# Fitting a nanobody to MPT53, mutation by mutation

The patch of MPT53 covered by this nanobody was a mix of loops and helices, with a tryptophan and a proline set among charged and polar side chains. MPT53 is a soluble secreted antigen from Actinomycetes.

Target sequence: MPRRLTASLAAAAILLAACGPSNAESERSDNAASTPPAAHGQTARVPTQLQFSAKTLDGQPFSGESLSGRPSVLWFWAPWCPRCQRDAPTVAQVAAANAAVTFVGVAARAQLSDMRSFVDTYRLGGITQLDDTDGTIWARFGVTHQPAYAFVDSKGSVDVVKDSMPESQLTERVRALAAR

Starting nanobody (VHH, 125 residues): QVQLVESGGGVVQTGDSLMLSCTVSGHTRKIFQAGWFRQTPRKQREFVAAINWSGGTTIYGNSVKGRFTVSRDNAKNMVYLRMNSLKPEDTAVYFCAVYIDTTDDDDDGNYDEYWGQGTQVTVSS

In silico complex, binder last:
Amino acid sequence: MPRRLTASLAAAAILLAACGPSNAESERSDNAASTPPAAHGQTARVPTQLQFSAKTLDGQPFSGESLSGRPSVLWFWAPWCPRCQRDAPTVAQVAAANAAVTFVGVAARAQLSDMRSFVDTYRLGGITQLDDTDGTIWARFGVTHQPAYAFVDSKGSVDVVKDSMPESQLTERVRALAAR
Amino acid sequence: QVQLVESGGGVVQTGDSLMLSCTVSGHTRKIFQAGWFRQTPRKQREFVAAINWSGGTTIYGNSVKGRFTVSRDNAKNMVYLRMNSLKPEDTAVYFCAVYIDTTDDDDDGNYDEYWGQGTQVTVSS
Repeated sequence: MPRRLTASLAAAAILLAACGPSNAESERSDNAASTPPAAHGQTARVPTQLQFSAKTLDGQPFSGESLSGRPSVLWFWAPWCPRCQRDAPTVAQVAAANAAVTFVGVAARAQLSDMRSFVDTYRLGGITQLDDTDGTIWARFGVTHQPAYAFVDSKGSVDVVKDSMPESQLTERVRALAAR
Repeated sequence: QVQLVESGGGVVQTGDSLMLSCTVSGHTRKIFQAGWFRQTPRKQREFVAAINWSGGTTIYGNSVKGRFTVSRDNAKNMVYLRMNSLKPEDTAVYFCAVYIDTTDDDDDGNYDEYWGQGTQVTVSS
């Protein structure tokens, strides 16, 4: 019952202690601390789908929560998938043209070396690529078959499209996502 | 109902060759890709090779490239895996898989995935 703490002492603390010049300010005082964190420091609530830890294909740590508060697209792919191969140049092109939207590739259903070869072949190194060989990120988005796309707006709303995507459709969805 | 039946597995020596076959039946829509995967008892299922049904373009996992050849016979609805220069690390259960469109439109992007029961390949040292 935190409210009993209010008994806090308040009063007693009055013992305050008058002595301490700067004490209270700190609380207050944080003179500088009274500068609020940016008024927009509040972030959108992190959707459950983004509450994961992963590694990139080159072994760097990645937190799905880092995507919160910004528009992003997760692209789910496997290197042997012909529709993924067809989509890859389009994904690379649309990602490069839309810097306001964060693209993240989520690779699975193959060995790491095959996934890295795919990234090299299609020049996808400009997009963060995650190693999902254990399939846990795919499962968070309900993705069982490649390709698929998750569109995450800046407020944390997630829309999953379990399908290959023509360039015009991807472009339109990315522009709509960025305008939010 | 779609069925996949693998055959051709067995016990062989290092350096030998084997041919696996997979018969696909019961489908009413177009196969767009078929392939082979393998699994050992303590690892996730590994991609081996795939072939695009139209045009016959092939894709290989790096561990088998140059040694294995995937092919298909469209008329018989069969998928093959020729495995040459076999090594003990190729020992696994090999599964055939096919990807069949859910509509008649090739640009749809949706598909169903079907698996065979698997066939054992054992390569002795």

The structures and the effects of every mutation were computed rather than measured. Numbering runs sequentially along each chain and follows no antibody scheme. Each round mutated the best design so far, in its binding loops, CDR1, CDR2 or CDR3.

## Round 1: Tyr99Ala

The binder's Tyr99, in CDR3, rested against the target's Trp80. The predicted verdict on replacing it with alanine was much worse binding. The variant could not be placed reliably on the target. Removing the ring probably left Trp80 without an important packing partner.

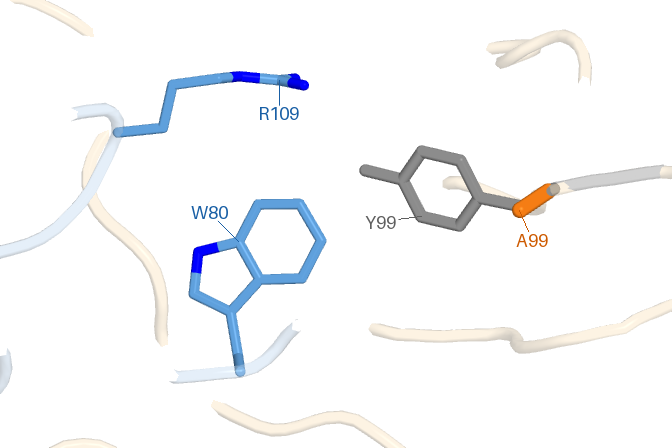
Tyr99Ala laid onto the earlier pose near target Trp80 and Arg109, with the old side chain gray, the new one orange and target residues blue. In every panel, a dashed line is a polar contact in that particular model; the discussion ignores those that don't recur across predictions.

## Round 2: Glu113Gly

Glu113 in CDR3 formed a salt bridge with target Arg109, and both touched and hydrogen-bonded to target His145. There was reason to expect that Glu113Gly made binding far weaker. No trustworthy arrangement of the complex emerged. Glycine has no side chain to supply those interactions, and it may also have loosened the loop.

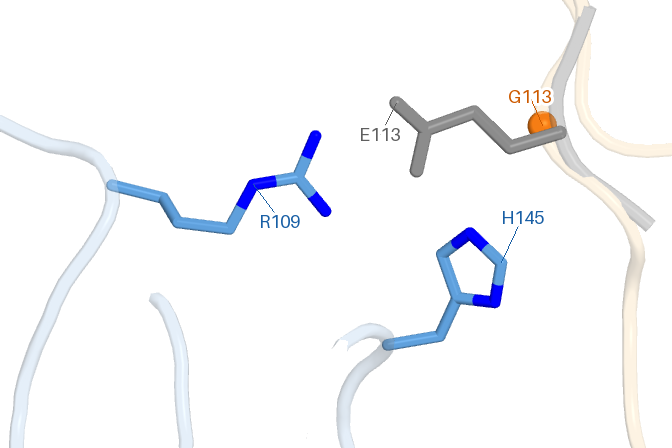
Glu113Gly laid onto the earlier pose, with target Arg109 and His145.

## Round 3: Asp101Asn

Asp101, also in CDR3, made a salt bridge with target Arg83. In this binder, Asp101Asn reduced predicted binding. The new contacts were uncertain, but asparagine keeps roughly the shape of aspartate without its charge, which suggested that the charge mattered.

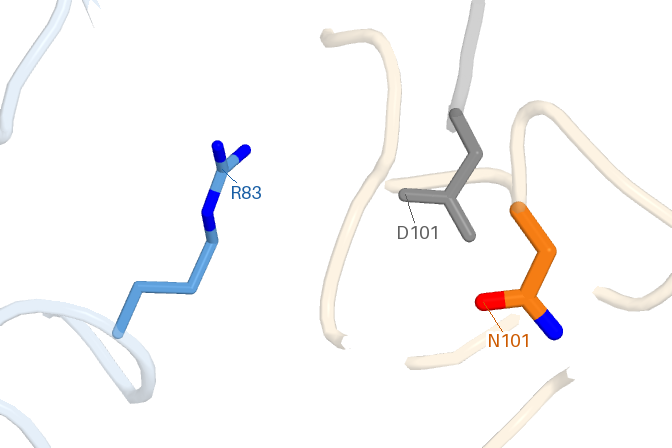
Asp101Asn beside target Arg83.

## Round 4: Asp101Trp

The same aspartate, the partner of target Arg83, next became tryptophan. Computed affinity after Asp101Trp was reduced. The binder's position was again unclear. An aromatic ring can stack against arginine, but here that apparently did not make up for the salt bridge.

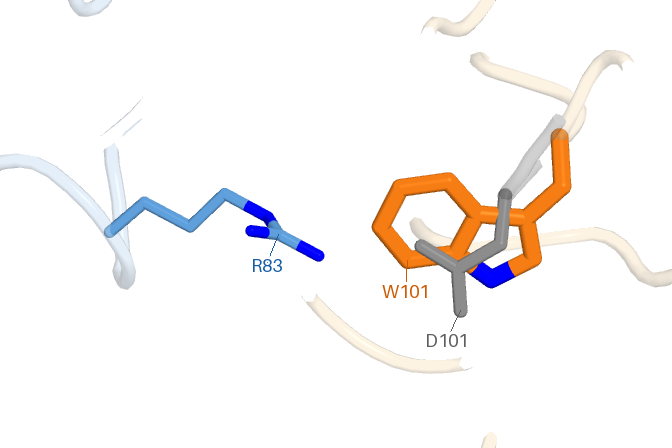
Asp101Trp beside target Arg83.

## Round 5: Asp101Tyr

Tyrosine, a ring with a hydroxyl group, then replaced the aspartate facing target Arg83. Against the best design so far, this variant had lower predicted affinity. It too lacked a dependable pose. As with asparagine and tryptophan, the missing negative charge was the simplest explanation.

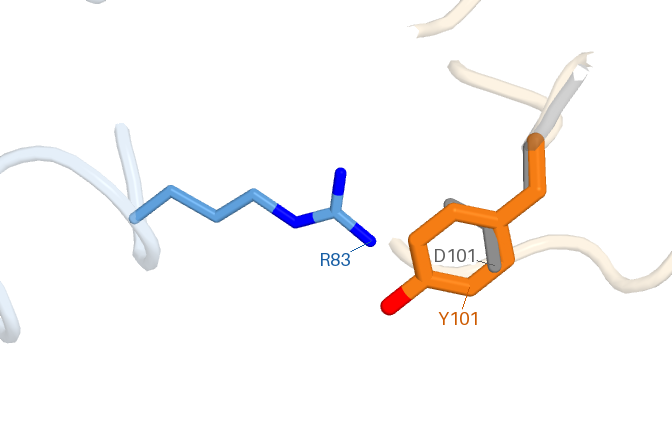
Asp101Tyr laid onto the earlier pose, with target Arg83.

## Round 6: Gln33Trp

Gln33 in CDR1 hydrogen-bonded to the backbone of target Trp80 and lay against target Pro82. The computed verdict on Gln33Trp was that binding worsened greatly. How the variant sat was unresolved, though tryptophan may have been too bulky for a spot so near the target's backbone.

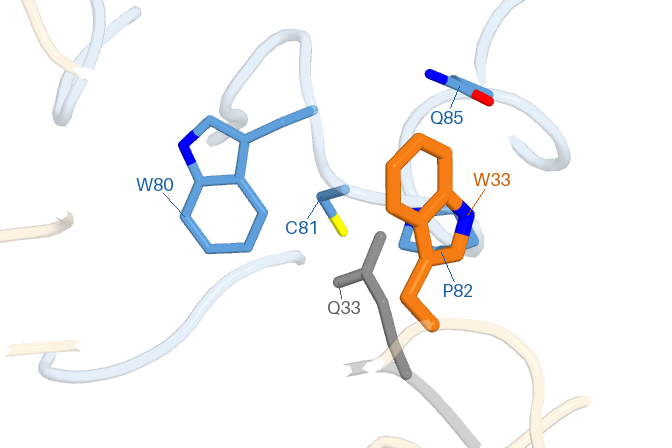
Gln33Trp with target Trp80, Cys81, Pro82 and Gln85.

## Round 7: Asp107Tyr

Asp107 in CDR3 only grazed target Arg86. Asp107Tyr was expected to make binding neither noticeably stronger nor weaker. Tyrosine made the same glancing contact, suggesting a position on the fringe of the interface. The starting nanobody remained the best design so far.

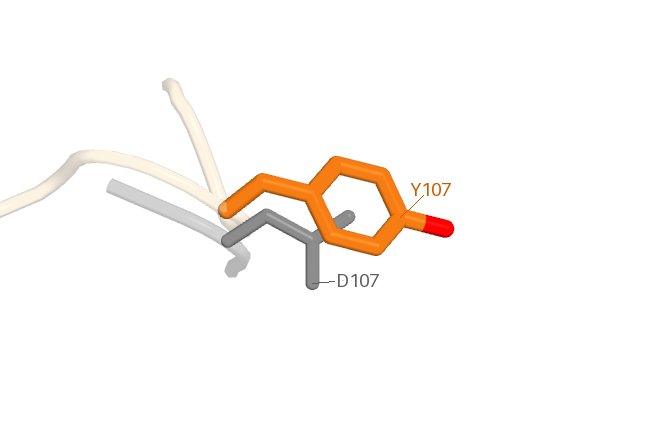
Asp107Tyr, with the old binder laid onto the new pose and no target residue near enough to draw.

## Round 8: Asn52Arg

Asn52 in CDR2 sat against target Pro82. In this binder, Asn52Arg boosted modelled binding, and the variant became the best design so far.

Arginine kept the contact with Pro82 while the binder shifted on the target. The binder's Gln33 lost its hydrogen bond to the target's Trp80 backbone, and its Tyr111 stopped packing against target Gln146. These contact changes did not explain the gain.

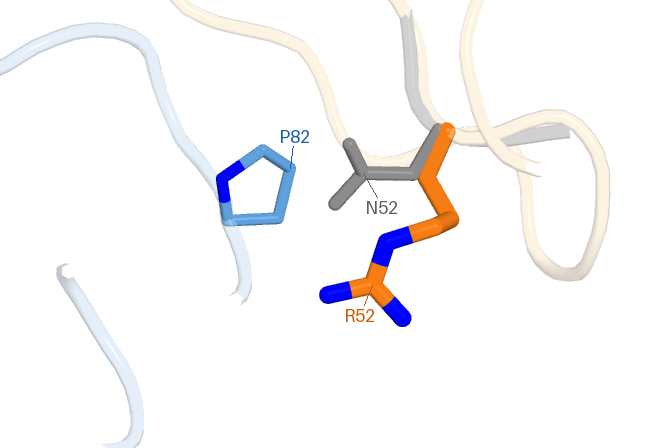
Asn52Arg beside target Pro82, with the old binder laid onto the new pose.

## Round 9: Tyr99Phe

With Arg52 in place, this mutation removed just the hydroxyl from the binder's Tyr99, which lay against target Trp80. Predicted affinity after Tyr99Phe improved, and the mutation was carried forward.

Phenylalanine still met Trp80, and the pose moved again. The binder's Gln33 regained its hydrogen bond to the Trp80 backbone, its Glu46 bonded to target Gln111, and its Asn62 bonded to the backbone of target Ser113. Its Tyr111 gave up packing against target Arg83. Taken with the alanine result, this suggested that the ring was useful and the hydroxyl hindered the fit.

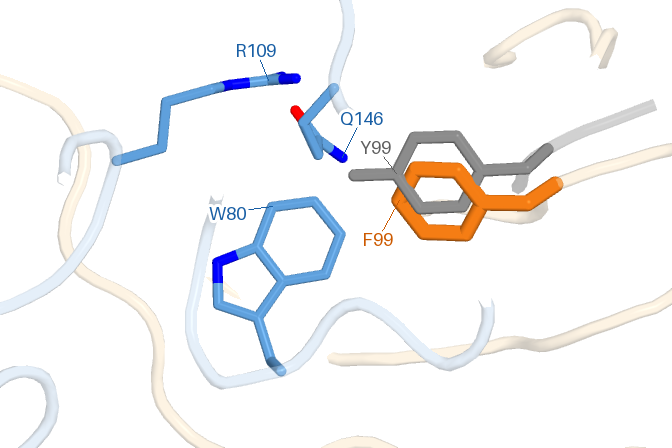
Tyr99Phe with target Trp80, Arg109 and Gln146.

## Round 10: Ile59Leu

Ile59 in CDR2 was another neighbor of target Trp80. Compared with the best design so far, the Ile59Leu variant had lower computed affinity and was set aside.

Leucine still touched Trp80. The binder even gained hydrogen bonds, from Gln44 to the backbone of target Thr133 and from Glu113 to target Gln146, and its Tyr111 returned to target Arg83. The contacts therefore did not account for the decline. Isoleucine's branching may simply have fitted better.

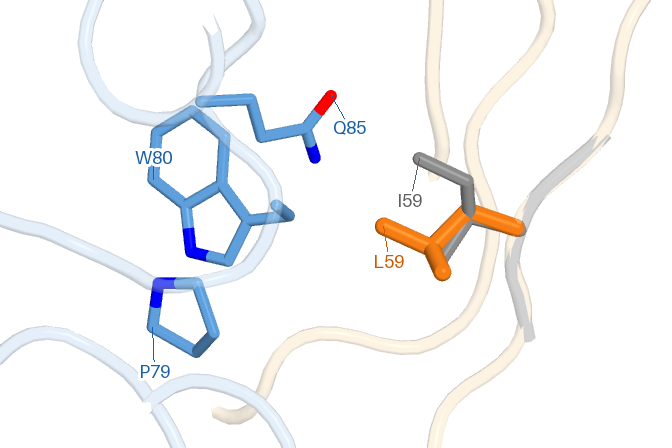
Ile59Leu with target Pro79, Trp80 and Gln85, the old binder laid onto the new pose.

## Round 11: Ser54Arg + Gly55Asp

Neither Ser54 nor Gly55, both in CDR2, had a consistent contact with the target. The predicted verdict on Ser54Arg + Gly55Asp was greatly improved binding, and both joined the best design so far.

The new side chains made no lasting target contact either, but the binder shifted and its Arg52 gained a hydrogen bond to target Gln85. The pair may have acted indirectly by reshaping the loop. Because they arrived together, neither could be credited alone.

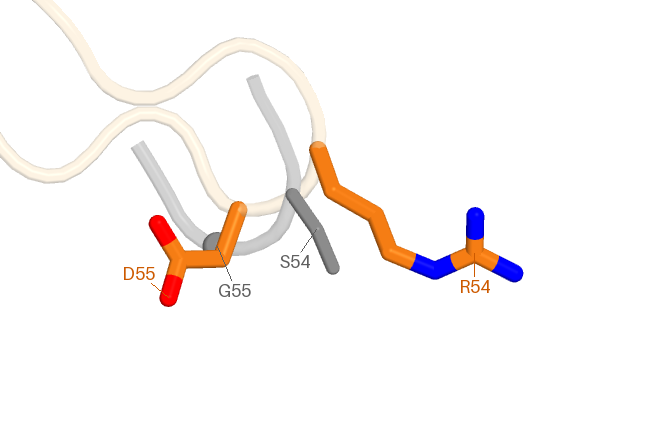
Ser54Arg + Gly55Asp, with no target residue near enough to draw.

## Round 12: Arg52Ile

The binder's Arg52 now lay against target Pro82 and hydrogen-bonded to target Gln85. There was reason to expect much weaker binding from Arg52Ile. Isoleucine retained the Pro82 contact in an altered pose, but its side chain cannot form hydrogen bonds. Since arginine had also outdone the shorter asparagine, the position seemed to favor length combined with a polar tip.

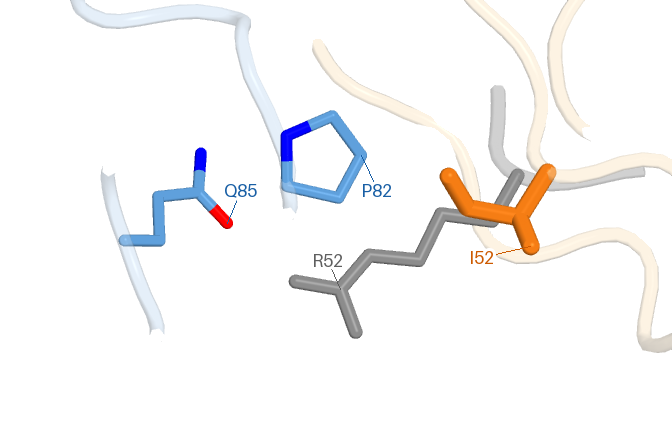
Arg52Ile with target Pro82 and Gln85.

## Round 13: Ile59Leu + Gly109Arg

The binder's Ile59 pressed against target Trp80, while Gly109 in CDR3 just brushed target Arg83 and Asp163. In this binder, Ile59Leu + Gly109Arg sharply reduced predicted binding.

The complex had no reliable geometry. A new arginine near Arg83 could have caused crowding or charge repulsion. However, Ile59Leu had already been unfavorable alone in an earlier design, so the share due to Gly109Arg remained unknown.

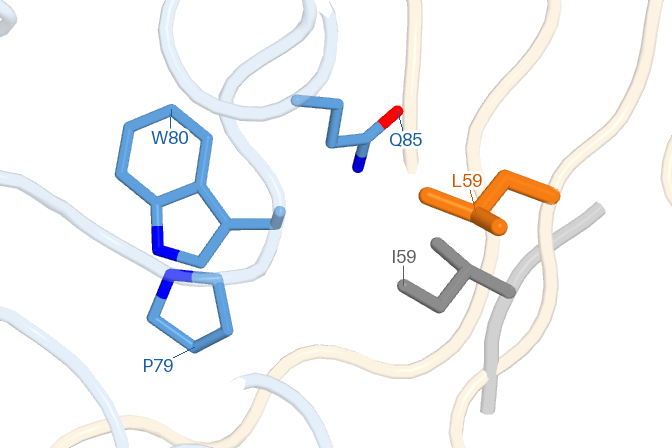
The Ile59Leu mutation of this pair, with target Pro79, Trp80 and Gln85.

## Round 14: Tyr111Gly

Tyr111 in CDR3 leaned on target His145 and hydrogen-bonded to both the backbone and side chain of target Gln146. Modelled affinity after Tyr111Gly was greatly reduced. The pose changed, and glycine only skimmed target Arg83 and His145. Losing the ring's packing along with the hydrogen bonds was the likely cause.

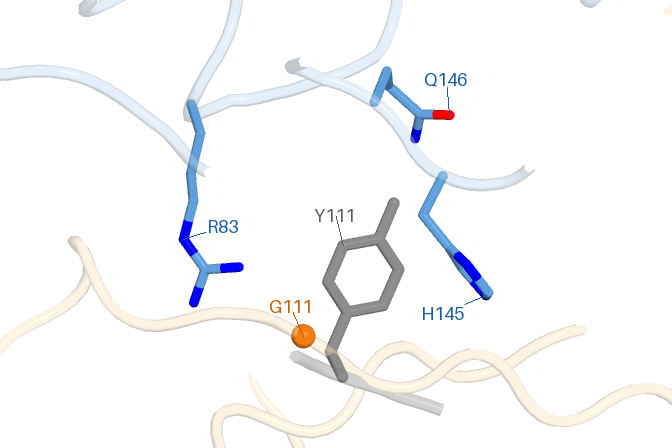
Tyr111Gly with target Arg83, His145 and Gln146.

## Round 15: Asp101Pro

The binder's Asp101 still held its salt bridge to target Arg83. Relative to the best design so far, the Asp101Pro variant had far lower predicted affinity.

Proline found no stable target contact, and the binder moved. Its Arg52 lost hold of target Pro82 and Gln85, and its Asn62 lost the hydrogen bond to the backbone of target Ser113. Beyond removing the charge, proline may have distorted CDR3.

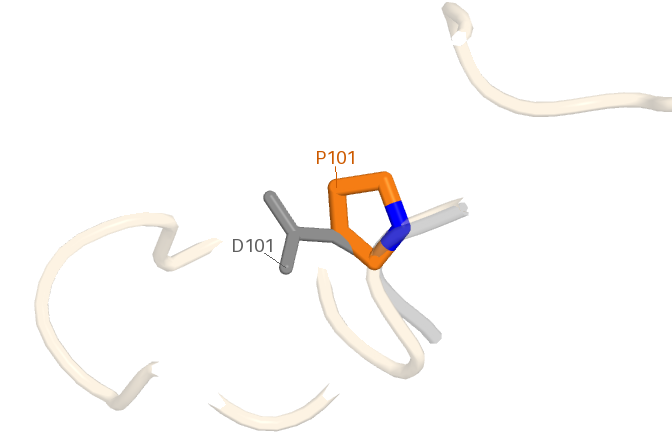
Asp101Pro, with the old binder laid onto the new pose and no target residue close enough to show.

## Round 16: Asp107Arg

By this stage, the binder's Asp107 had no persistent contact with the target. The computed verdict on Asp107Arg was that binding held about steady, and aspartate was retained. Arginine found no regular partner either. Tolerance of both tyrosine and a charge reversal suggested that this side chain contributed little to the interface.

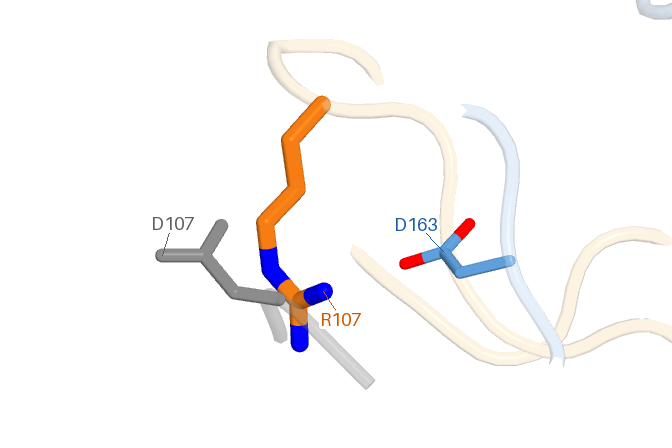
Asp107Arg with target Asp163, the old binder laid onto the new pose.

## The resulting design

The best design overall came from round 11 and carried Asn52Arg + Ser54Arg + Gly55Asp + Tyr99Phe. It was predicted to bind far better than the starting nanobody, and its interface was modelled with confidence.

Final sequence: QVQLVESGGGVVQTGDSLMLSCTVSGHTRKIFQAGWFRQTPRKQREFVAAIRWRDGTTIYGNSVKGRFTVSRDNAKNMVYLRMNSLKPEDTAVYFCAVFIDTTDDDDDGNYDEYWGQGTQVTVSS

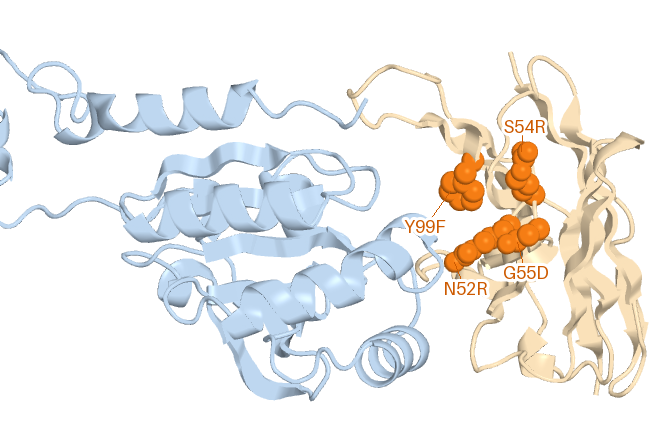
The whole final complex, with the target pale blue, the binder pale orange and the side chains that differ from the start as orange spheres.

## What MPT53 wants from a binder

The predictions favored a hydrophobic cradle for target Trp80. On the binder, phenylalanine was the best residue tried at 99, and isoleucine was preferred to leucine at 59. Framework residues Phe37 and Phe47 completed the cradle, though neither was mutated.

Around it, the predictions favored matched polar partners: binder Asp101 and Glu113 opposite target Arg83 and Arg109, binder Tyr111 against target His145 and Gln146, and binder Gln33 at the target's Trp80 backbone. In CDR2, they favored a long, polar Arg52 reaching target Pro82 and Gln85, together with the binder's Arg54 and Asp55 as a pair. Framework Glu46 and Asn62 also hydrogen-bonded to the target, but their importance went untested.

The binder changes to avoid, by these predictions, were removing the charge at 101, stripping the side chain at 99, 111 or 113, placing tryptophan at 33 or isoleucine at 52, and using leucine at 59, with or without arginine at 109. Position 107 tolerated both replacements tried, with no clear predicted gain from either.